# Side-chain changes in a nanobody against SecB

A helical tyrosine, ringed by aromatic side chains of the starting nanobody, marks the binding site on the target, the preprotein translocase subunit SecB from Bacteroidales. All structures and outcomes here are computed predictions, and none was measured experimentally.

Target sequence: MKQAVFSLKNYSVVKVMLDLENIPPQCIFDLKIEPSGIYFQRERQYVLDLVFKASYKKENTDIEVINIKLKAVFSFGDMVQAGTIPPYFYANSIAIIFPYVRAFVSTITLQANVAPIMIPTLNVSLLEHELRRNTVLK

Starting nanobody: QWQLVESGGGLVQAGGSLRLSCTASGFTFSSNSMGWYRQTAGNEREWVAFIYPSGSTYYADSVKGRFTISRDNAKNTVYLQMNSLKPEDTAVYYCAAFFISIDFSPHWGQGTPVTVSS

The predicted pose of the binder on its target:
């Protein structure tokens, strides 16, 4: 019988901002991914917030054109000691939810009739470190 | 059909060393995270070490500084070098492969027993 170490229980996109009104032609976007989380120890649940941002520079000012927040709930199985987070959870949880962020961004940009924003190769090491640093135990 | 086959277990005296190997077949090894777990009778399997496709590693506190996980993608093999072995390291050691999915579940090998005598 297969036992999961942790599982994605659900996710939702909880914030969407798309502002395309003044984008310059041939604009190059700076893309940012900001992960954070809360571990609810008693419930054995981890809530991961992943914020995706796209911006461009205009006269040394960042102009935000996309801001999306995805909230994902993970549960830990019995193989995980109560009150702990396995150190390999952080990168793997991001890898599990990232395709949903990528698909959502592609969908909304296509539906807005603009060139799809290409999300680059995921830098697992940087995002893992940031998520671990921004995790709060409750 | 994919398989994981562990080898290298045996009897060793405290303070000694062993090198475990786990060879994978039937899947793209280079894209999967791999791990080692161990189990004593009547207990849950305990995580020991984890290695990403990139080669980055993590260890349980009980084995840090003594055990080293490594991988050879060309040979579809993950290794566990166990140094400074203690009697409490006695267990059946299991190789695990992880596939990215909504359920993060280990896919187990058959296990290789390790006995550390005092």
């Amino acid at each position: 019988m297969k036992q999961a170490v942790f599982s994605l229980k659900n996710y939702s996109v909880v914030k969407v901002m798309l502002d395309l009104e003044n984008i310059p032609p041939q604009c190059i976007f700076d893309l940012k991914i900001e992960p954070s989380g809360i571990y609810f120890q008693r419930e054995r649940q981890y809530v991961l917030d992943l914020v995706f941002k796209a911006s461009y520079k205009k006269e040394n000012t960042d102009i935000e054109v996309i801001n999306i927040k995805l909230k994902a709930v993970f549960s830990f199985g019995d193989m995980v000691q109560a009150g702990t987070i396995p150190p390999y959870f952080y990168a793997n949880s991001i890898a599990i939810i990232f395709p949903y962020v990528r698909a959502f961004v592609s969908t909304i940009t296509l539906q807005a009739n603009v060139a799809p924003i290409m999300i680059p190769t995921l830098n697992v090491s940087l995002l893992e470190h940031e998520l671990r640093r921004n995790t709060v135990l409750k | 059909q994919w398989q994981l086959v562990e080898s290298g277990g045996g009897l060793v005296q405290a303070g000694g060393s062993l090198r475990l190997s786990c060879t994978a077949s039937g899947f793209t090894f280079s894209s999967n995270s791999m791990g080692w777990y161990r189990q004593t009778a009547g207990n849950e399997r305990e995580w020991v070490a984890f290695i990403y496709p990139s080669g980055s590693t993590y260890y349980a506190d009980s084995v840090k500084g003594r055990f080293t996980i490594s991988r050879d993608n060309a040979k579809n093999t993950v290794y566990l070098q166990m140094n400074s072995l203690k009697p409490e390291d006695t267990a059946v050691y299991y190789c695990a492969a992880f596939f990215i999915s909504i359920d993060f579940s280990p896919h187990w090998g058959q296990g290789t027993p390790v006995t550390v005598s005092s």

That tyrosine, target Tyr88, meets binder Tyr37, Trp47, Phe50 and Phe104, while CDR3 pairs with the target's N-terminal strand. Numbering is sequential along each chain. Each variant is made from, and compared with, the best design so far, called the template.

## 1. Position 103

The binder receives asparagine in place of Asp103, a CDR3 residue hydrogen-bonded to target Ser7. The change is predicted to be neutral and is not kept. Asparagine makes the same bond, suggesting that the charge is dispensable.

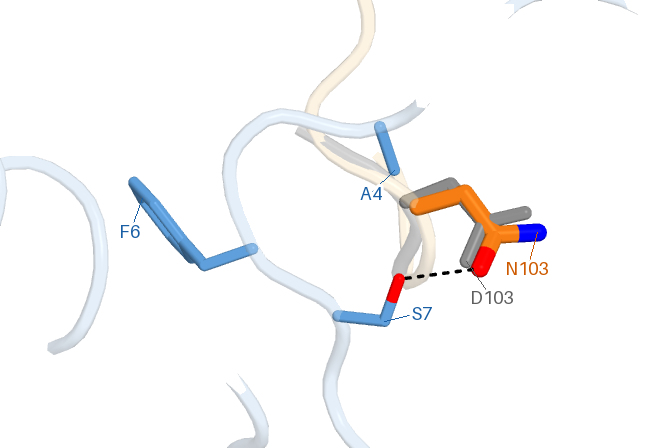
Asparagine (orange) in place of Asp103 (gray), with target Ala4, Phe6 and Ser7 in blue. Throughout, dashed lines are the polar contacts of just the one model drawn; the text counts only contacts that most of the models share.

## 2. Positions 106 and 107

CDR3 takes leucine in place of Pro106, which rests against target Val5, and glutamine in place of His107, which grazes target Lys2. Predicted to be beneficial, the pair enters the template.

Leu106 contacts target Val5 and Met79 and forms a backbone hydrogen bond with target Gln3, which also bonds to binder Trp108. Gln107 touches the target only lightly. Leucine supplies the backbone NH that proline lacks and plausibly extends the strand pairing, although neither change is tested alone.

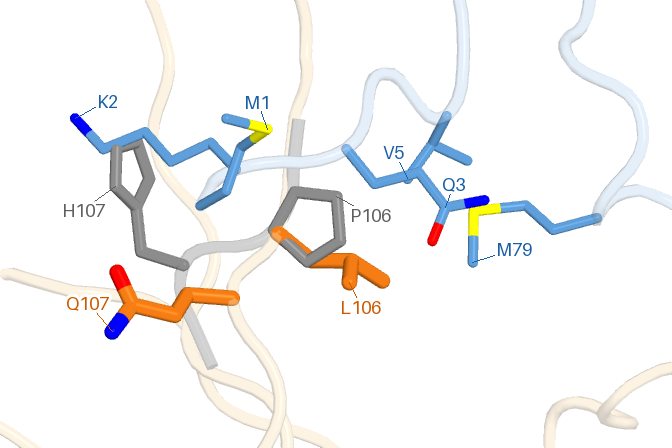
Leucine in place of Pro106 and glutamine in place of His107, with target Lys2, Gln3, Val5 and Met79.

## 3. Positions 58 and 104

This variant has aspartate in place of Tyr58 and proline in place of Phe104. In CDR2, Tyr58 contacts target Pro87 and Tyr88 and hydrogen-bonds to Glu128 and Arg132. Phe104 pairs its backbone with target Val5 and Phe6 and lies against both, as well as Tyr88 and Asn92.

The combination is predicted to be strongly deleterious and is dropped. No reliable bound arrangement emerges. Proline probably interrupts the strand pairing, though aspartate may contribute.

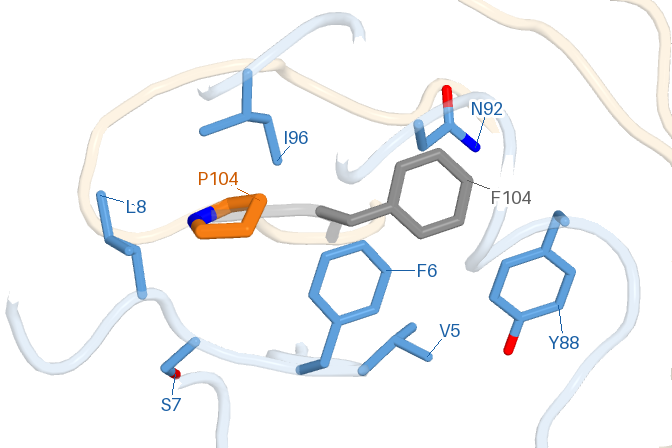
Proline in place of Phe104, with target Val5, Phe6, Tyr88 and Asn92.

## 4. Positions 99 and 102

CDR3 carries tyrosine in place of Phe99, which contacts target Lys2, and valine in place of Ile102, which meets target Leu8 through packing and a backbone bond. The predicted effect is neutral, so the template stands. Tyr99 keeps its contact while Val102 only brushes Leu8, suggesting some tolerance at this end of the pairing.

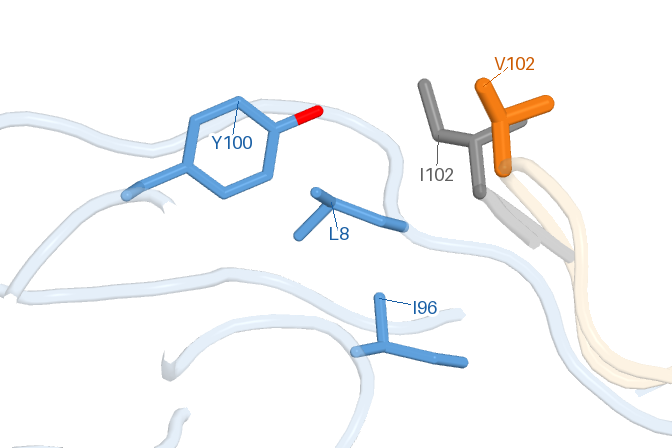
Valine in place of Ile102, with target Leu8, Ile96 and Tyr100.

## 5. Position 101

Glycine goes in place of Ser101, a CDR3 residue that scarcely reaches target Ile96. The change is predicted to be beneficial and is carried forward. Gly101 is just as peripheral, but binder Phe98 now meets target Val5. Glycine may let the loop turn with less strain.

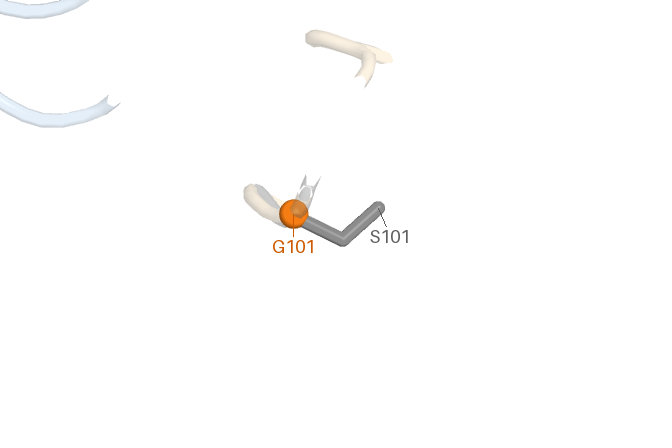
Glycine in place of Ser101, with no target residue near enough to draw.

## 6. Positions 32 and 102

Alanine in place of Asn32, a CDR1 residue without steady target contact, accompanies valine in place of Ile102, whose backbone bonds to target Leu8. Together they are predicted to be neutral, and neither is kept. Val102 preserves the bond, consistent with both branched side chains suiting a strand.

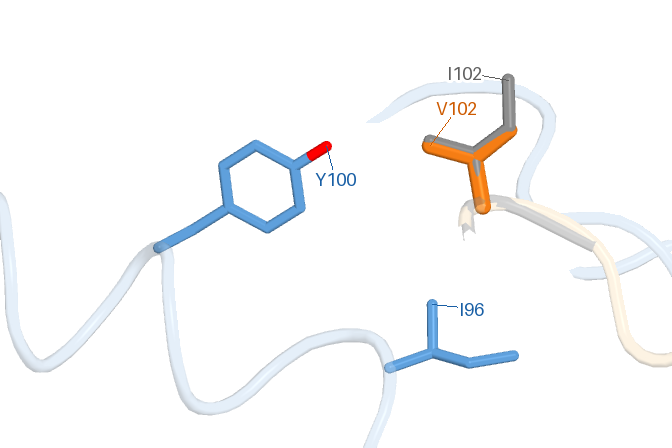
Valine in place of Ile102, with target Ile96 and Tyr100.

## 7. Positions 58 and 100

The changes are isoleucine in place of Tyr58 and leucine in place of Ile100. Tyr58 touches target Pro87 and Tyr88 and bonds to Glu128 and Arg132, while Ile100, in CDR3, lies against target Asn92, Ala95 and Ile96.

This variant is predicted to be beneficial and becomes the template. Ile58 retains the Pro87 and Tyr88 contacts without the hydrogen bonds, Leu100 keeps only Ile96, and binder Phe98 reaches target Tyr88. The lost bonds appear dispensable, but the contacts do not clearly explain the gain.

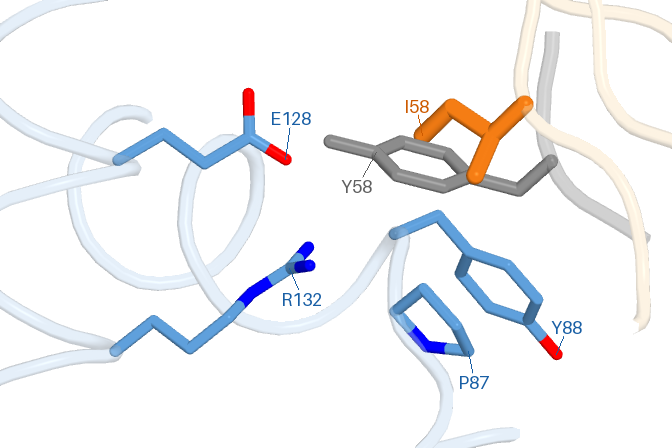
Isoleucine in place of Tyr58, with target Pro87, Tyr88, Glu128 and Arg132.

## 8. Positions 98 and 104

CDR3 receives alanine in place of Phe98 and tyrosine in place of Phe104. Both original rings touch target Val5 and Tyr88, and Phe104 also meets Phe6 and Asn92. The predicted effect is strongly deleterious, leaving the template unchanged.

Ala98 has no lasting target contact, whereas Tyr104 keeps its predecessor's contacts. A cavity at 98 or a poorly accommodated hydroxyl at 104 could be responsible.

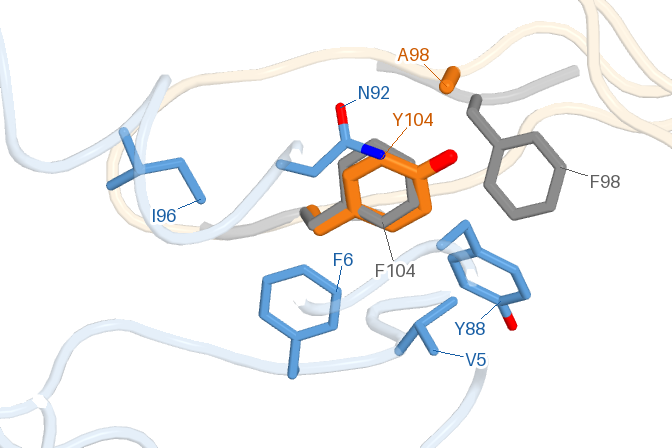
Alanine in place of Phe98 and tyrosine in place of Phe104, with target Val5, Phe6, Tyr88 and Asn92.

## 9. Positions 100 and 105

Isoleucine returns in place of Leu100, which contacts target Ile96, alongside glycine in place of Ser105, which skims target Lys2 through Val5. The pair is predicted to be highly deleterious and is discarded.

Ile100 touches target Asn92 and Ile96, and binder Phe98 loses target Val5. Because earlier templates carry Ile100, the likelier cause is glycine loosening the paired strand, though this is not isolated.

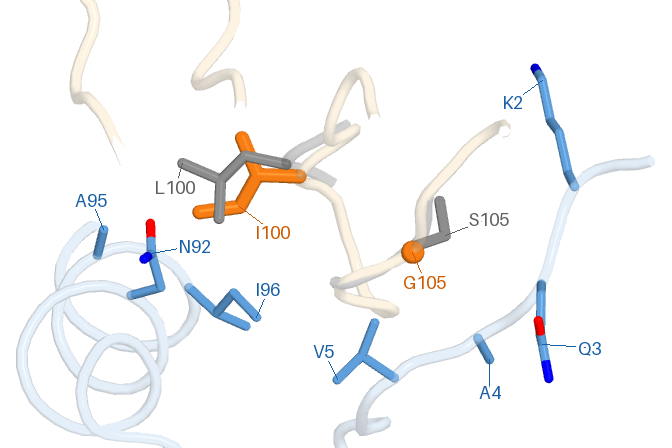
Isoleucine in place of Leu100 and glycine in place of Ser105, with target Lys2 through Val5, Asn92 and Ile96.

## 10. Position 106

Aspartate stands in place of Leu106, which bonds to the backbone of target Gln3 and nestles against Val5 and Met79. This change is predicted to be strongly deleterious and is not adopted. The binder can no longer be placed with confidence, probably because a charge is costly to bury against these nonpolar residues.

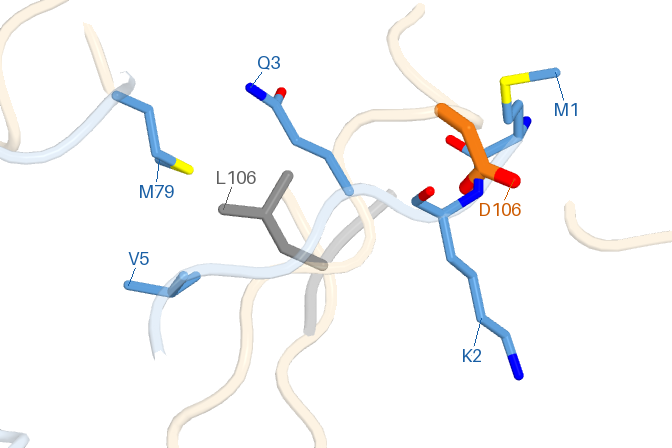
Aspartate in place of Leu106, overlaid on the template's pose, with target Gln3, Val5 and Met79.

## 11. Position 103

The variant has glutamine in place of Asp103, which now rests against target Ser7. With a neutral predicted effect, the template stays. Gln103 only grazes target Ala4, Phe6 and Ser7, again suggesting a minor role for this side chain.

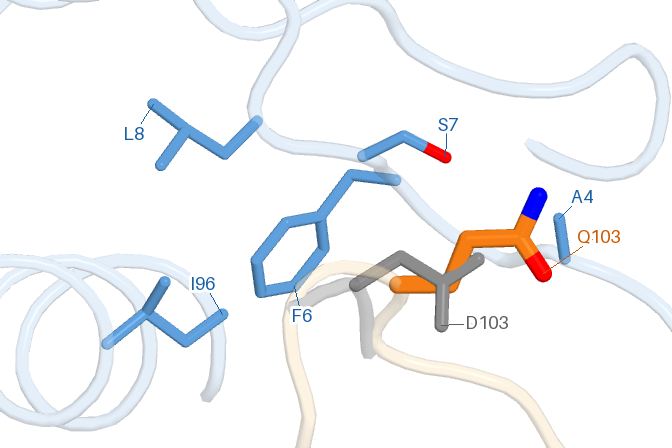
Glutamine in place of Asp103, with target Ala4, Phe6 and Ser7.

## 12. Positions 50 and 52

CDR2 takes valine in place of Phe50, which abuts target Tyr88, and glutamine in place of Tyr52, which lightly touches target Tyr88, Ala91, Asn92 and Glu128. Predicted to be severely deleterious, the variant is set aside.

Val50 still meets Tyr88, while Gln52 brushes only Ala91 and Glu128. Removing both rings may leave the target tyrosine poorly enclosed.

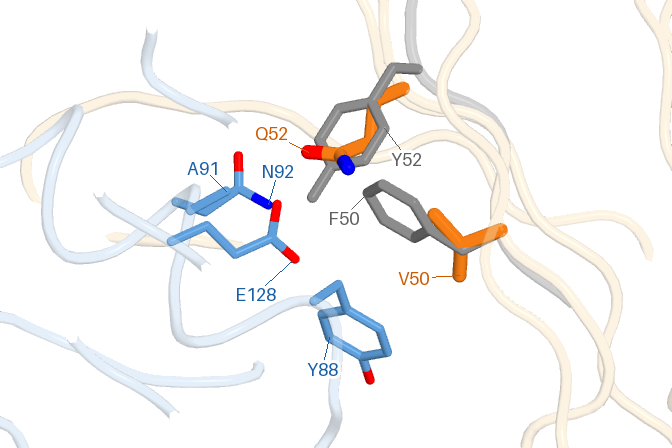
Valine in place of Phe50 and glutamine in place of Tyr52, with target Tyr88, Ala91, Asn92 and Glu128.

## 13. Positions 98 and 104

Leucine in place of Phe98 is combined with proline in place of Phe104, replacing two rings that contact target Val5 and Tyr88. The result is predicted to be strongly deleterious, and the template is retained. As in variant 3, no dependable complex is modelled, which points to the shared proline and its missing backbone NH.

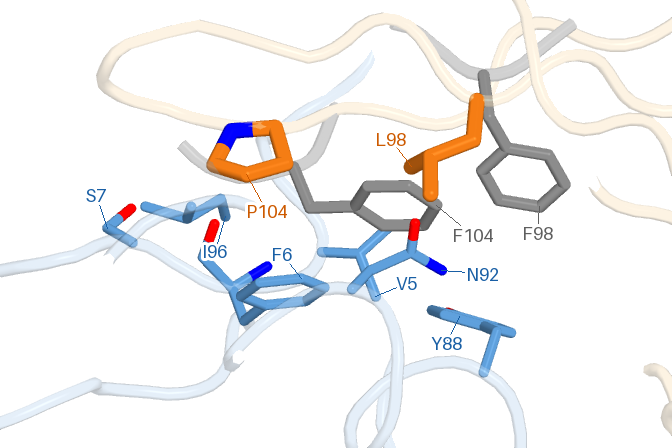
Leucine in place of Phe98 and proline in place of Phe104, with target Val5, Phe6, Tyr88 and Asn92.

## 14. Positions 52 and 106

Phenylalanine appears in place of Tyr52, which skims the target around Ala91, and in place of Leu106, which contacts target Gln3, Val5 and Met79. The pair is predicted to be deleterious and is not kept.

Phe52 settles against target Ala91, and Phe106 adds packing with target Gln3 and Ala4. However, binder Trp108 loses its bond to Gln3, and binder Phe98 leaves target Tyr88. The larger ring at 106 may displace its neighbours.

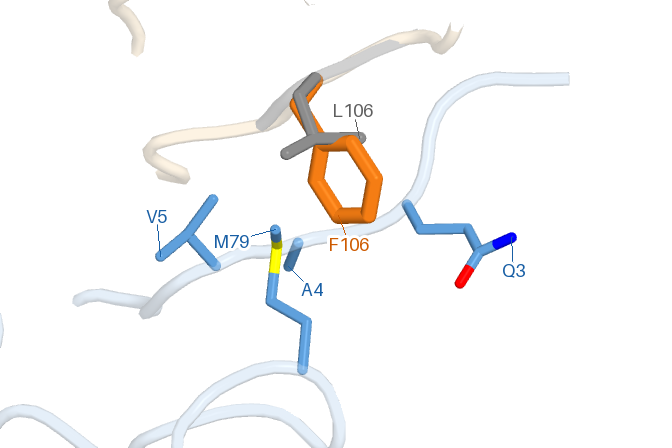
Phenylalanine in place of Leu106, with target Gln3, Ala4, Val5 and Met79.

## 15. Positions 101 and 104

This variant puts alanine in place of Gly101, which grazes target Ile96, and methionine in place of Phe104, which contacts target Val5, Phe6, Tyr88 and Asn92. A deleterious effect is predicted, so the template holds. Both positions keep their contacts, leaving the cause unclear. Alanine may restrict the turn, or methionine may fill the site less well.

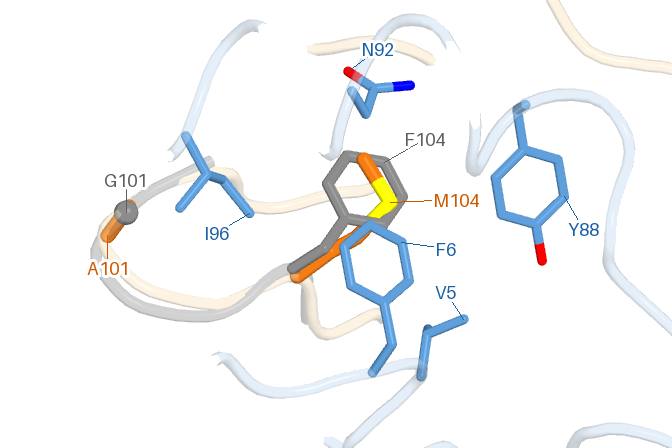
Alanine in place of Gly101 and methionine in place of Phe104, with target Val5, Phe6, Tyr88, Asn92 and Ile96.

## 16. Positions 50 and 98

The binder takes methionine in place of Phe50, which touches target Tyr88, and valine in place of Phe98, which touches target Val5 and Tyr88. The pair is predicted to be beneficial and is adopted.

Met50 stays against Tyr88, and Val98 makes no steady target contact. Binder Leu100 and Asp103 gain contacts with target Asn92 and Ala4, respectively. Flexible methionine may fit the tyrosine better, or valine may support the base of CDR3.

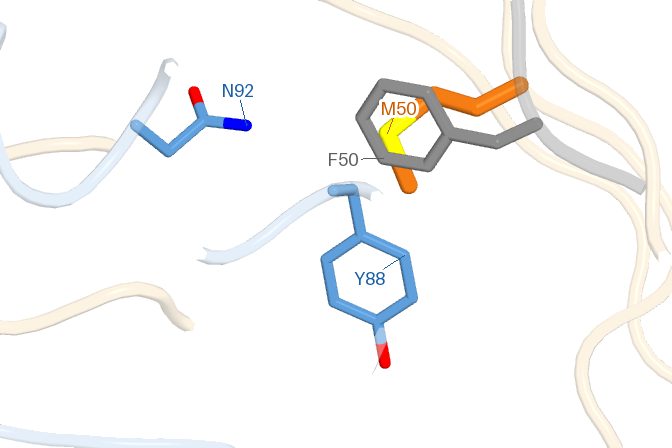
Methionine in place of Phe50, with target Tyr88 and Asn92.

## What the predictions favor

Variant 16 is the best design overall, predicted to be far better than the start and to have a confidently modelled interface. It carries Met50, Ile58, Val98, Leu100, Gly101, Leu106 and Gln107.

Final nanobody: QWQLVESGGGLVQAGGSLRLSCTASGFTFSSNSMGWYRQTAGNEREWVAMIYPSGSTIYADSVKGRFTISRDNAKNTVYLQMNSLKPEDTAVYYCAAVFLGIDFSLQWGQGTPVTVSS

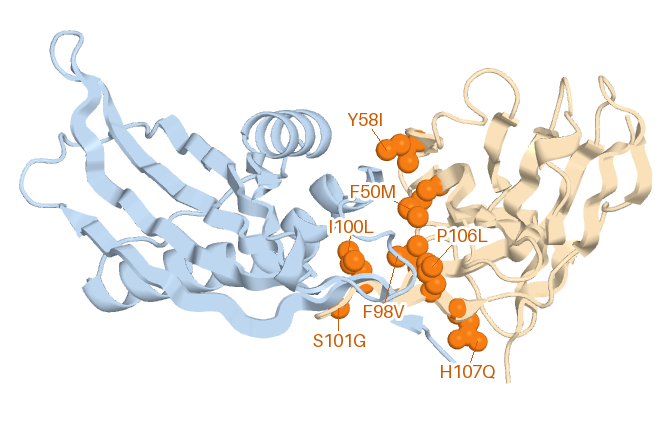
The final complex, with the target pale blue, the binder pale orange and side chains that differ from the start as orange spheres.

The predictions favor a CDR3 whose backbone at 102, 104 and 106 pairs with the target strand from Gln3 to Leu8, preceded by glycine at 101. They prefer phenylalanine at 104, between strand and helix, and leucine at 106, against target Val5 and Met79. Along the target helix they favor a largely hydrophobic cover: binder Tyr37, Trp47 and Met50 around Tyr88, binder Ile58 on Pro87, and binder Leu100 on Ile96. Binder position 103 accepts several polar side chains, and 99 and 102 tolerate conservative changes.

The clearest thing to avoid is aspartate at binder position 106. On the evidence of paired changes only, the predictions also disfavor replacing Phe104, especially with proline, introducing glycine at 105 or phenylalanine at 106, and removing the rings at 50 and 52 together.